# A nanobody on the helix ends of bacterial arsenate reductase

## The starting pose

The target is a bacterial arsenate reductase, an enzyme that reduces arsenate to arsenite. The binder is a nanobody, and both chains are numbered sequentially along the sequences shown here.

Target sequence: MIKMYGIPNCDTVKKAKKFLEEGGVEFSFVDFKKTAPTEKDIKNWKKSFGEWPINKRGTTYRKLKDEFESASDAEVVKLICDNSSVIKRPILEQDGKTLCLGFDKEVFGSLV

Starting nanobody: EVQLVESGGGLVQAGGSLRLSCVASGIDISLSILAWYRQPPGNERDWVATIGPRRTLYADSVKGRFTVSRDNAKNTLYLQMNSLEPEDTATYYCWDFFTDIWGQGTLVTVSS

In silico complex, binder last:
């Protein structure tokens, strides 16, 4: 089972969805606007993939850079939850394992 | 600059075969989804076949008769068309997902 998390109006997410659709890959989509990420989700993505799901190039991260850089792991989880626009998207999972954070051409290409 | 150039079209009798080529330049097709479409005279463009790095998909009307393939070393997409029928008459186009670029088309005419 392939699962994609993101915001449906995001151009990158739209392209990632269409890529899998054009490649004939079935997936479920979790809309962050309808189902906000939980602290458990964020911890699971970090554990599974090995890094926090943060878009460091985005405006939200840049505004909060000092807070993120001085934060403990527990504080990072809370910062992400409180500022969910910082979350890197899409997030792709297969059978509970995080395959990538963002639209990674090699990972997506391996599925189609 | 990205270009897709189709070739191999022509006049063929019903029951015959033809092989189309689409040479890509300015992109590496190895991780992309590519597709063949066709436009019958006076009609809209129809999907024919899609190829990703690992999968191929076919329209029902061409299954068992057409085979899409790629040669990544030559950066080329192919369409082998067998058992051609007059309704296969069309201009055939190749398309690349990542660039959203179409080729110029190659005309296939199948006479009865």
């Amino acid at each position: 089972m392939i699962k994609m998390y993101g915001i449906p109006n995001c151009d990158t997410v739209k392209k990632a969805k269409k890529f899998l659709e054009e490649g004939g890959v079935e997936f479920s989509f979790v809309d962050f606007k309808k189902t906000a990420p939980t602290e458990k989700d964020i911890k699971n993505w970090k554990k599974s993939f090995g890094e926090w799901p943060i878009n460091k190039r985005g405006t939200t991260y840049r505004k909060l850079k000092d807070e993120f850089e001085s934060a403990s792991d527990a504080e990072v989880v809370k910062l992400i939850c409180d500022n969910s626009s910082v979350i890197k998207r899409p997030i792709l999972e297969q059978d509970g394992k995080t395959l990538c954070l963002g639209f990674d051409k090699e990972v997506f290409g391996s599925l189609v | 600059e990205v270009q897709l150039v189709e070739s191999g079209g022509g006049l063929v009798q019903a029951g015959g075969s033809l092989r189309l080529s689409c040479v890509a330049s300015g992109i590496d097709i190895s991780l992309s989804i590519l597709a063949w479409y066709r436009q019958p005279p006076g009609n809209e463009r129809d999907w024919v076949a899609t190829i990703g790095p690992r999968r191929t998909l076919y329209a029902d009307s061409v299954k068992g008769r057409f085979t899409v393939s790629r040669d990544n070393a030559k950066n080329t997409l192919y369409l082998q068309m067998n058992s051609l029928e007059p309704e296969d008459t069309a201009t055939y186009y190749c398309w690349d997902f990542f660039t959203d670029i179409w080729g110029q088309g190659t005309l296939v005419t199948v006479s009865s």

No measured affinities support any of the outcomes below; structures and binding labels alike are computed predictions.

The modelled site joins two stretches of the target. One is the end of a helix, Phe19 to Gly23, with the loop residues Gly24 and Val25. The other runs from Phe103 to the chain's last residue, Val112. In the starting pose, the nanobody's Ile33 (CDR1) sits against target Phe19, Glu22 and Val112. In CDR2, Arg54 and Arg55 both pair backbone to backbone with Val112, and their side chains hydrogen-bond to the backbones of Ser110 and Gly24 respectively. In CDR3, Phe97 lies over Lys15, Lys18, Phe19 and Glu22, while Phe98 covers Phe19, Phe103 and Lys105. This design is the first incumbent, the one each new variant must beat.

## CDR loops across Phe19, Lys105 and Val112

The first variant, R54F + F98Q, changes one residue in CDR2 and one in CDR3. It is predicted to bind far more weakly, so the starting design stays. Arg54 had reached Ser110, and Phe98 had covered Phe19, Phe103 and Lys105; for the variant, the model finds no placement it trusts. Glutamine is polar and lacks an aromatic ring, which probably suits the two target phenylalanines poorly, but the two swaps cannot be judged separately.

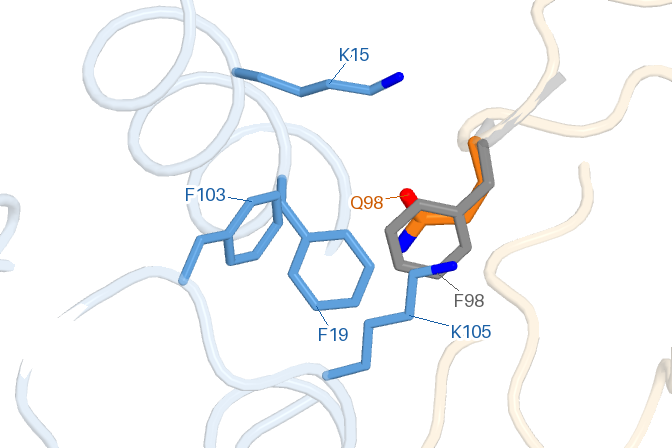
Close-up of R54F + F98Q at F98Q, with the variant laid onto the earlier design's pose, the old side chain gray, the new one orange, and target Lys15, Phe19, Phe103 and Lys105 blue. Each close-up shows one of several predicted models, with close polar atoms joined by dashes; some don't hold up in repeat predictions, and the text doesn't count them.

Next comes I33M + R54T, in CDR1 and CDR2. Predicted affinity falls, and the incumbent is kept. Met33 still touches Phe19 and Glu22 but no longer reaches Val112. Thr54 keeps the backbone pairing with Val112 and adds a side-chain hydrogen bond to that residue's backbone, yet the contact with Ser110 disappears. Threonine is shorter than arginine and uncharged, which may explain the lost reach, though either swap could be responsible for the drop.

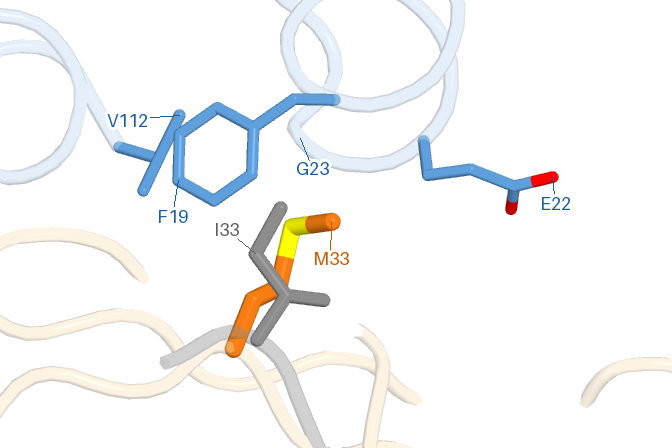
Close-up of I33M, with target Phe19, Glu22, Gly23 and Val112.

I33V + F98Y makes two conservative changes, one in CDR1 and one in CDR3. Computed binding goes up, and this variant becomes the incumbent. The whole pose shifts. Val33 rests on Phe19, Gly109 and Val112, while Tyr98 moves to Lys105, Glu106 and Gly109. Elsewhere in the binder, Tyr37 and Thr50 gain hydrogen bonds to Glu22, and Trp47 packs against it; Pro53 gives up its contacts with Gly109 and Val112. Tyrosine keeps the aromatic ring and adds a polar hydroxyl, a plausible match for a patch with two charged residues. The variant does not show which swap matters more.

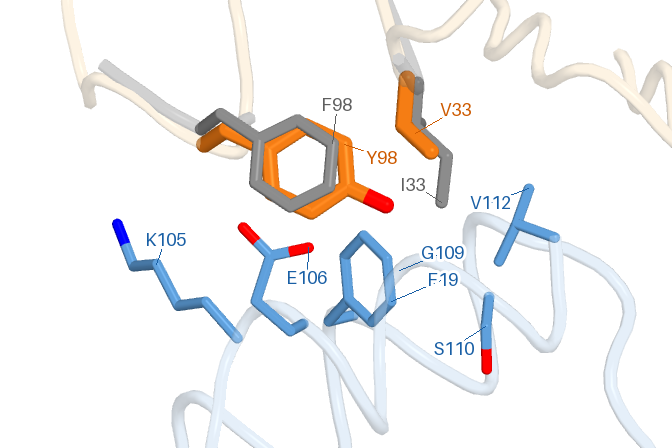
Close-up of F98Y + I33V, with the old binder laid onto the new pose and target Phe19, Lys105, Glu106, Gly109, Ser110 and Val112.

R55Q + F97G is tried on that new pose, and the model expects it to be a much weaker binder; the incumbent holds. In the shifted pose, Phe97 had covered Phe19, Phe103, Lys105, Phe108 and Gly109, and its backbone had bonded to Lys105. Gly97 leaves only faint contact there. Gln55 keeps its backbone pairing with Val112 and bonds to the backbone of Gly23, but loses the arginine's packing on Gly24, Val25 and Val112. Glycine has no side chain to fill the space of a phenyl ring, a likely part of the loss, though R55Q may contribute too.

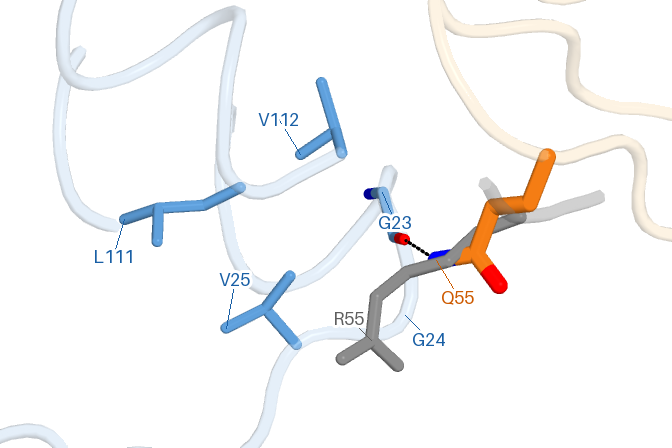
Close-up of R55Q, with target Gly23, Gly24, Val25, Leu111 and Val112.

## CDR2 beside Glu22 and Val112

T50I is a single swap at the start of CDR2. It is much less likely to bind, by the model, and is not carried forward. The side chain of Thr50 had hydrogen-bonded to the backbone of Glu22. Ile50 stays on Gly23 and adds Val112, but that bond is gone. Isoleucine has no polar group to replace it, which probably outweighs the extra greasy contact.

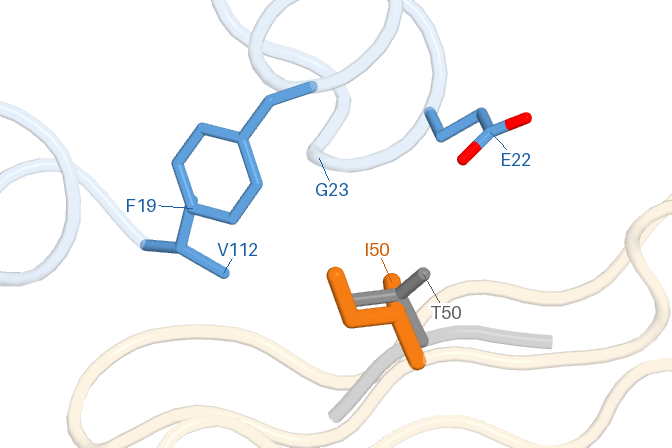
Close-up of T50I, with target Phe19, Glu22, Gly23 and Val112.

G52T places a side chain where there was none. Predicted affinity falls, and the design before it remains in place. Gly52 had made only glancing contact with Val112, whereas Thr52 packs against that residue and hydrogen-bonds to its backbone. The price appears next door: Arg54 loses its backbone pairing with Val112, and Val33 loses Gly109. The added bulk may push the neighbouring residues out of place.

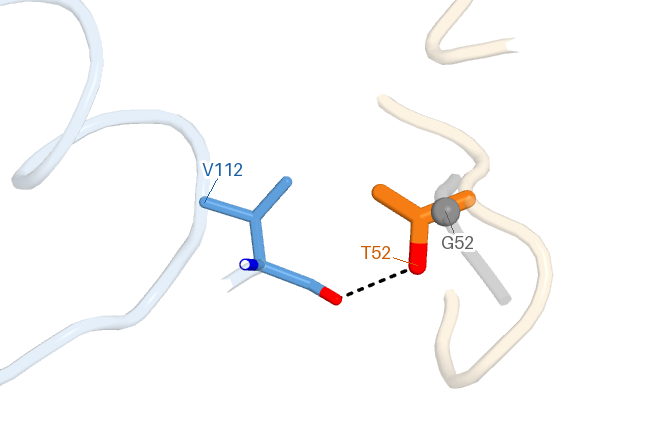
Close-up of G52T, with target Val112.

I29V trims a CDR1 residue that has no steady contact with the target. The model sees essentially no change, and the incumbent stays. Valine makes no steady contact either. Both residues are hydrophobic and close in size, in keeping with the flat result.

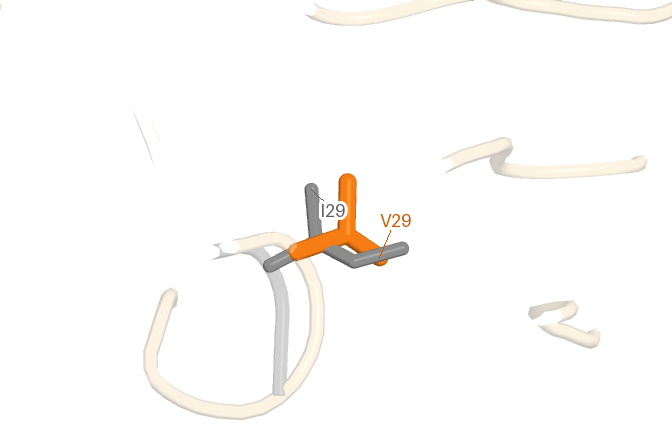
Close-up of I29V, where no target residue is close enough to be drawn.

T56I, in CDR2, also changes a residue without a steady target contact. This variant is predicted to bind more tightly and becomes the incumbent. Ile56 itself still touches nothing steadily, but its neighbours rearrange: Pro53 now packs on Val112, Arg54 reaches Leu111, and the side chain of Arg55 trades a bond to the backbone of Gly24 for one to Gly23. The effect may therefore be indirect, and the contacts alone do not explain it.

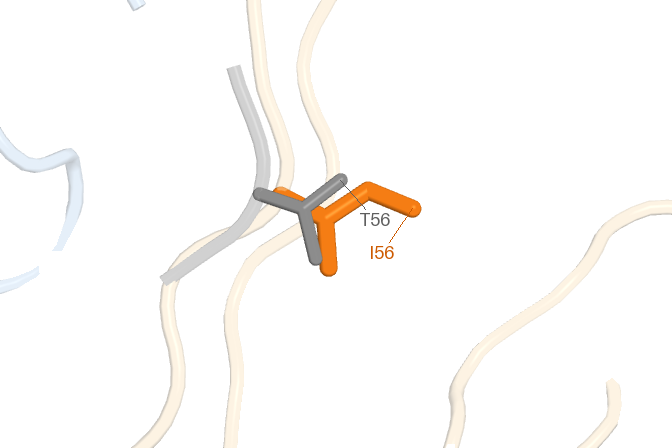
Close-up of T56I, where no target residue is close enough to be drawn.

## CDR3 over Phe19 and Lys105, with CDR2 alongside

F97D + D100Q changes two CDR3 positions. Computed binding goes down sharply, and the incumbent is untouched. Phe97 had spanned Phe19, Phe103, Lys105, Phe108 and Gly109, while Asp100 had only grazed Lys105. The model gives no dependable pose for either new residue. Putting a charged aspartate where a ring had met three target phenylalanines is a likely problem, although the second swap clouds the reading.

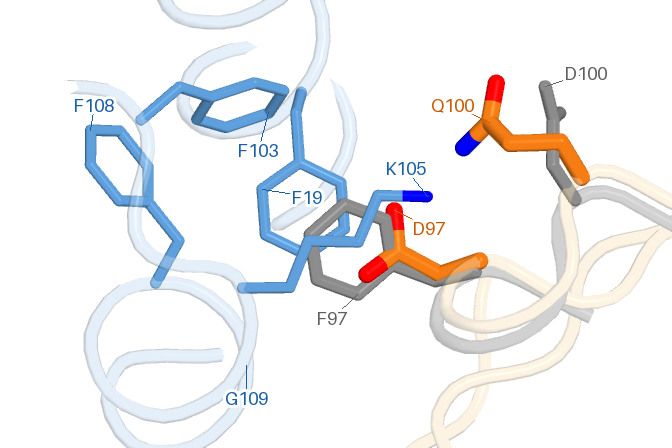
Close-up of F97D + D100Q, with the variant laid onto the earlier design's pose and target Phe19, Phe103, Lys105, Phe108 and Gly109.

Y98L is a single swap at the neighbouring position. The model expects a far weaker binder, and the swap is dropped. Tyr98 had covered Lys105, Glu106 and Gly109; Leu98 keeps only Lys105. In CDR2, Pro53 and Arg55 also lose their packing on Val112. Leucine has neither the aromatic ring nor the hydroxyl, and the loss of one or both probably matters.

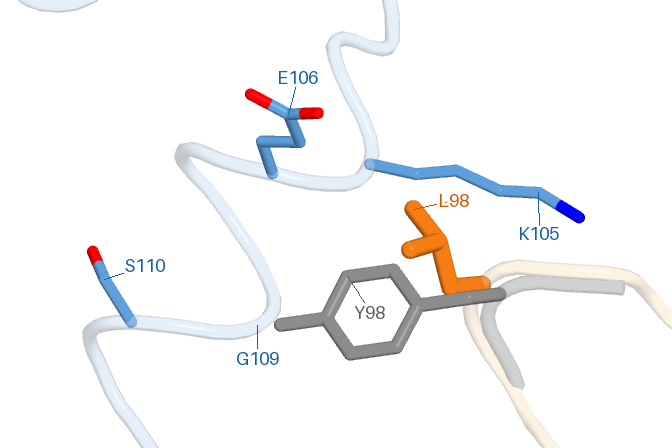
Close-up of Y98L, with target Lys105, Glu106, Gly109 and Ser110.

G52Y returns to the CDR2 glycine with a large aromatic residue. Predicted affinity falls steeply, and the incumbent stands. Gly52 had barely met Val112, and no reliable placement emerges for Tyr52. So large a side chain is probably hard to fit here.

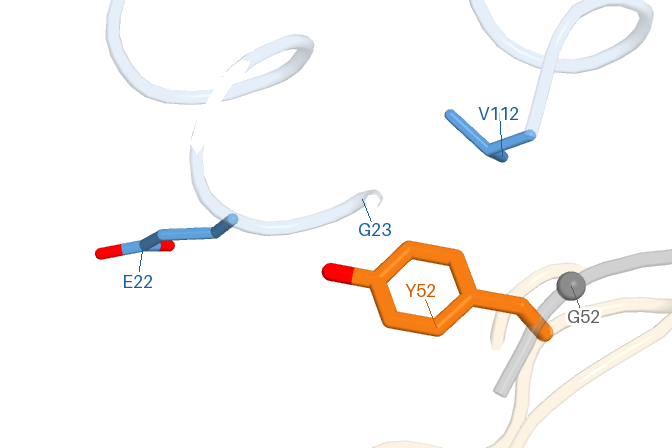
Close-up of G52Y, with target Glu22, Gly23 and Val112.

T50K + R55Q alters two CDR2 residues that bond to the target. It is much less likely to bind, by the model, so neither swap is kept. Lys50 bonds to the backbone of Phe19 instead of that of Glu22 and packs on both residues. Gln55 retains the backbone pairing with Val112 but loses the side-chain bonds to the backbones of Gly23 and Leu111, along with the packing on Gly24 and Val112. Glutamine is shorter than arginine and uncharged, a possible reason for those losses; how much each swap costs stays open.

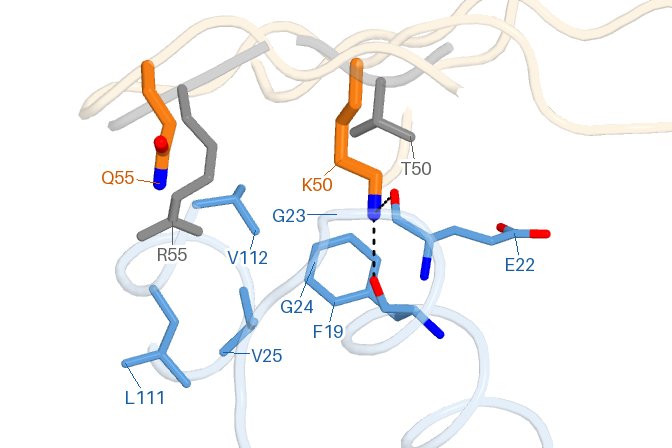
Close-up of R55Q + T50K, with target Phe19, Glu22, Gly23, Gly24, Val25, Leu111 and Val112.

F97I tests a hydrophobic residue without a ring in CDR3. It is predicted to bind far more weakly, and Phe97 remains. The model offers no trustworthy pose for Ile97 in place of the broad contact with Phe19, Phe103, Lys105, Phe108 and Gly109. Since isoleucine is greasy too, the aromatic ring itself seems to count.

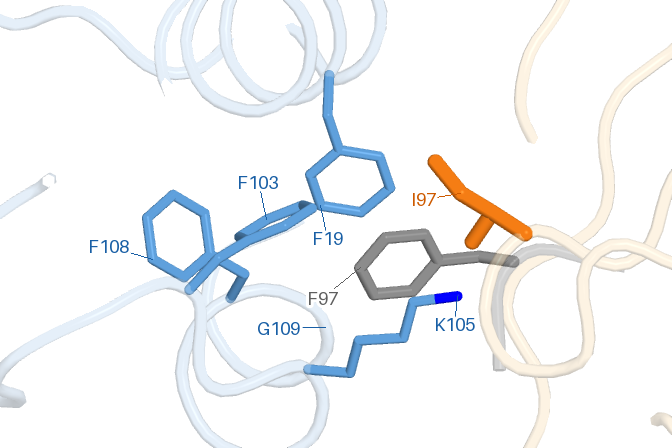
Close-up of F97I, with the variant laid onto the earlier design's pose and target Phe19, Phe103, Lys105, Phe108 and Gly109.

V33N + F97Y pairs a CDR1 swap with one in CDR3. Computed binding drops by a wide margin, and the incumbent is retained. Val33 had rested on Phe19, Gly109 and Val112, and neither Asn33 nor Tyr97 is placed with confidence. Polar asparagine is a doubtful partner for Phe19 and Val112, but the drop cannot be assigned to one swap.

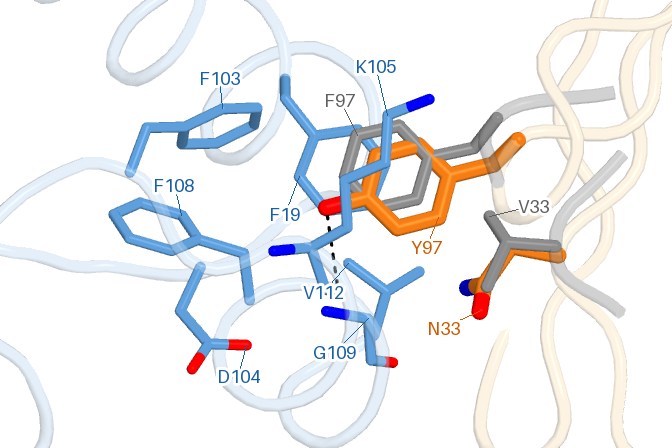
Close-up of F97Y + V33N, with target Phe19, Phe103, Asp104, Lys105, Phe108, Gly109 and Val112.

G52N puts a mid-sized polar residue at the CDR2 glycine. The model rates it a much weaker binder, and it goes no further. Asn52 has no confident position beside Val112. Any side chain may be too much at this spot.

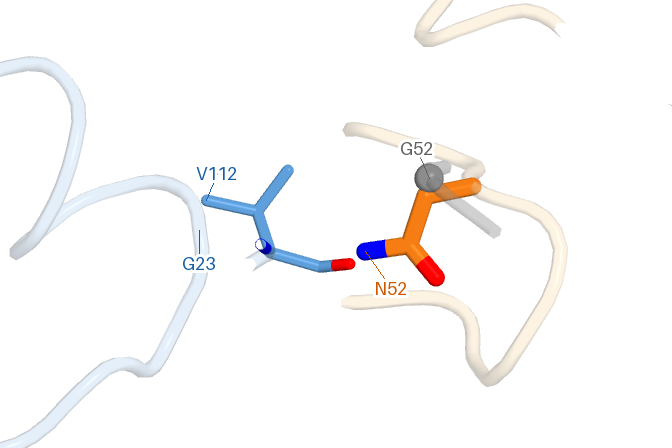
Close-up of G52N, with target Gly23 and Val112.

L57F enlarges a hydrophobic CDR2 residue. Predicted affinity is about the same, so the incumbent keeps its place. Phe57 packs on Glu22, Gly23 and Gly24 just as Leu57 did, while the side chain of Arg55 moves its bond from the backbone of Gly23 to that of Gly24. Both residues are hydrophobic, and the preserved packing fits the level result.

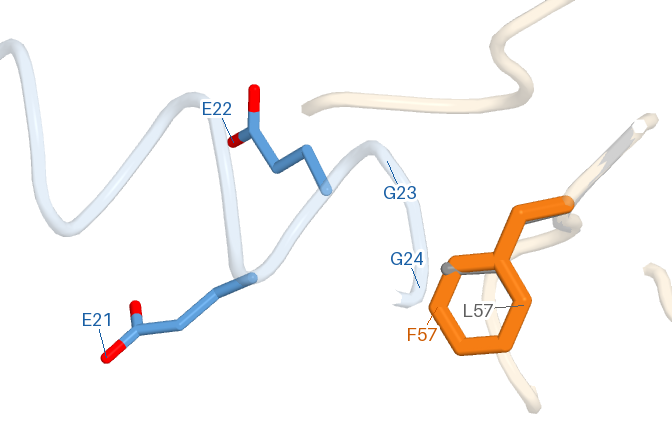
Close-up of L57F, with target Glu21, Glu22, Gly23 and Gly24.

## The best design as a whole

The best design overall is the T56I variant, which carries I33V + F98Y + T56I relative to the start. It is predicted to bind much more tightly than the starting nanobody, and its modelled interface is confident.

Final nanobody: EVQLVESGGGLVQAGGSLRLSCVASGIDISLSVLAWYRQPPGNERDWVATIGPRRILYADSVKGRFTVSRDNAKNTLYLQMNSLEPEDTATYYCWDFYTDIWGQGTLVTVSS

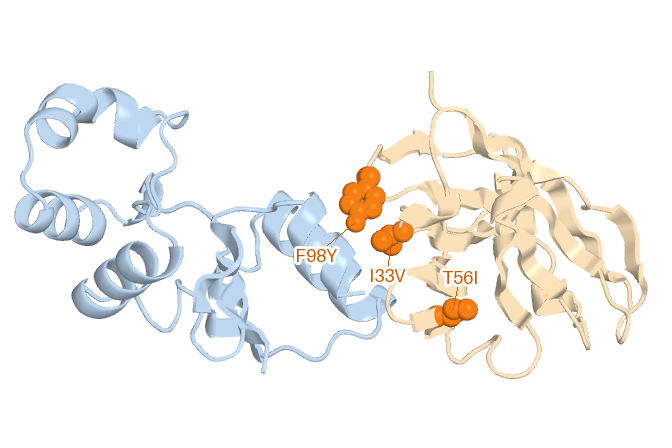
The whole final complex, with the target pale blue, the binder pale orange, and the side chains that differ from the start shown as orange spheres.

## What this target wants from a binder

The predictions favor an aromatic pair at the tip of CDR3. Position 97 wants phenylalanine over Phe19, Phe103 and Phe108: isoleucine alone fails there, glycine and aspartate fail in company, and tyrosine was tried only beside V33N, so it remains unsettled. Position 98 favors tyrosine against Lys105, Glu106 and Gly109. Leucine is a poor substitute, while the gain over phenylalanine came together with I33V.

In CDR2, Thr50 should keep its small polar side chain for the backbone of Glu22, and position 52 should stay glycine, since threonine, asparagine and tyrosine all lower predicted binding. Arg54 and Arg55 look worth keeping for their reach to the backbones around Gly23 and Ser110, although they were replaced only in joint swaps. Isoleucine is favored at position 56 for reasons the contacts leave unclear, and position 57 accepts either leucine or phenylalanine.

In CDR1, a compact hydrophobic residue such as valine suits position 33, with the doubt that every swap there had a partner. Position 29 tolerates isoleucine or valine. Above all, the predictions advise against removing the ring at 97 or 98, adding bulk at 52, or giving up the polar group at 50.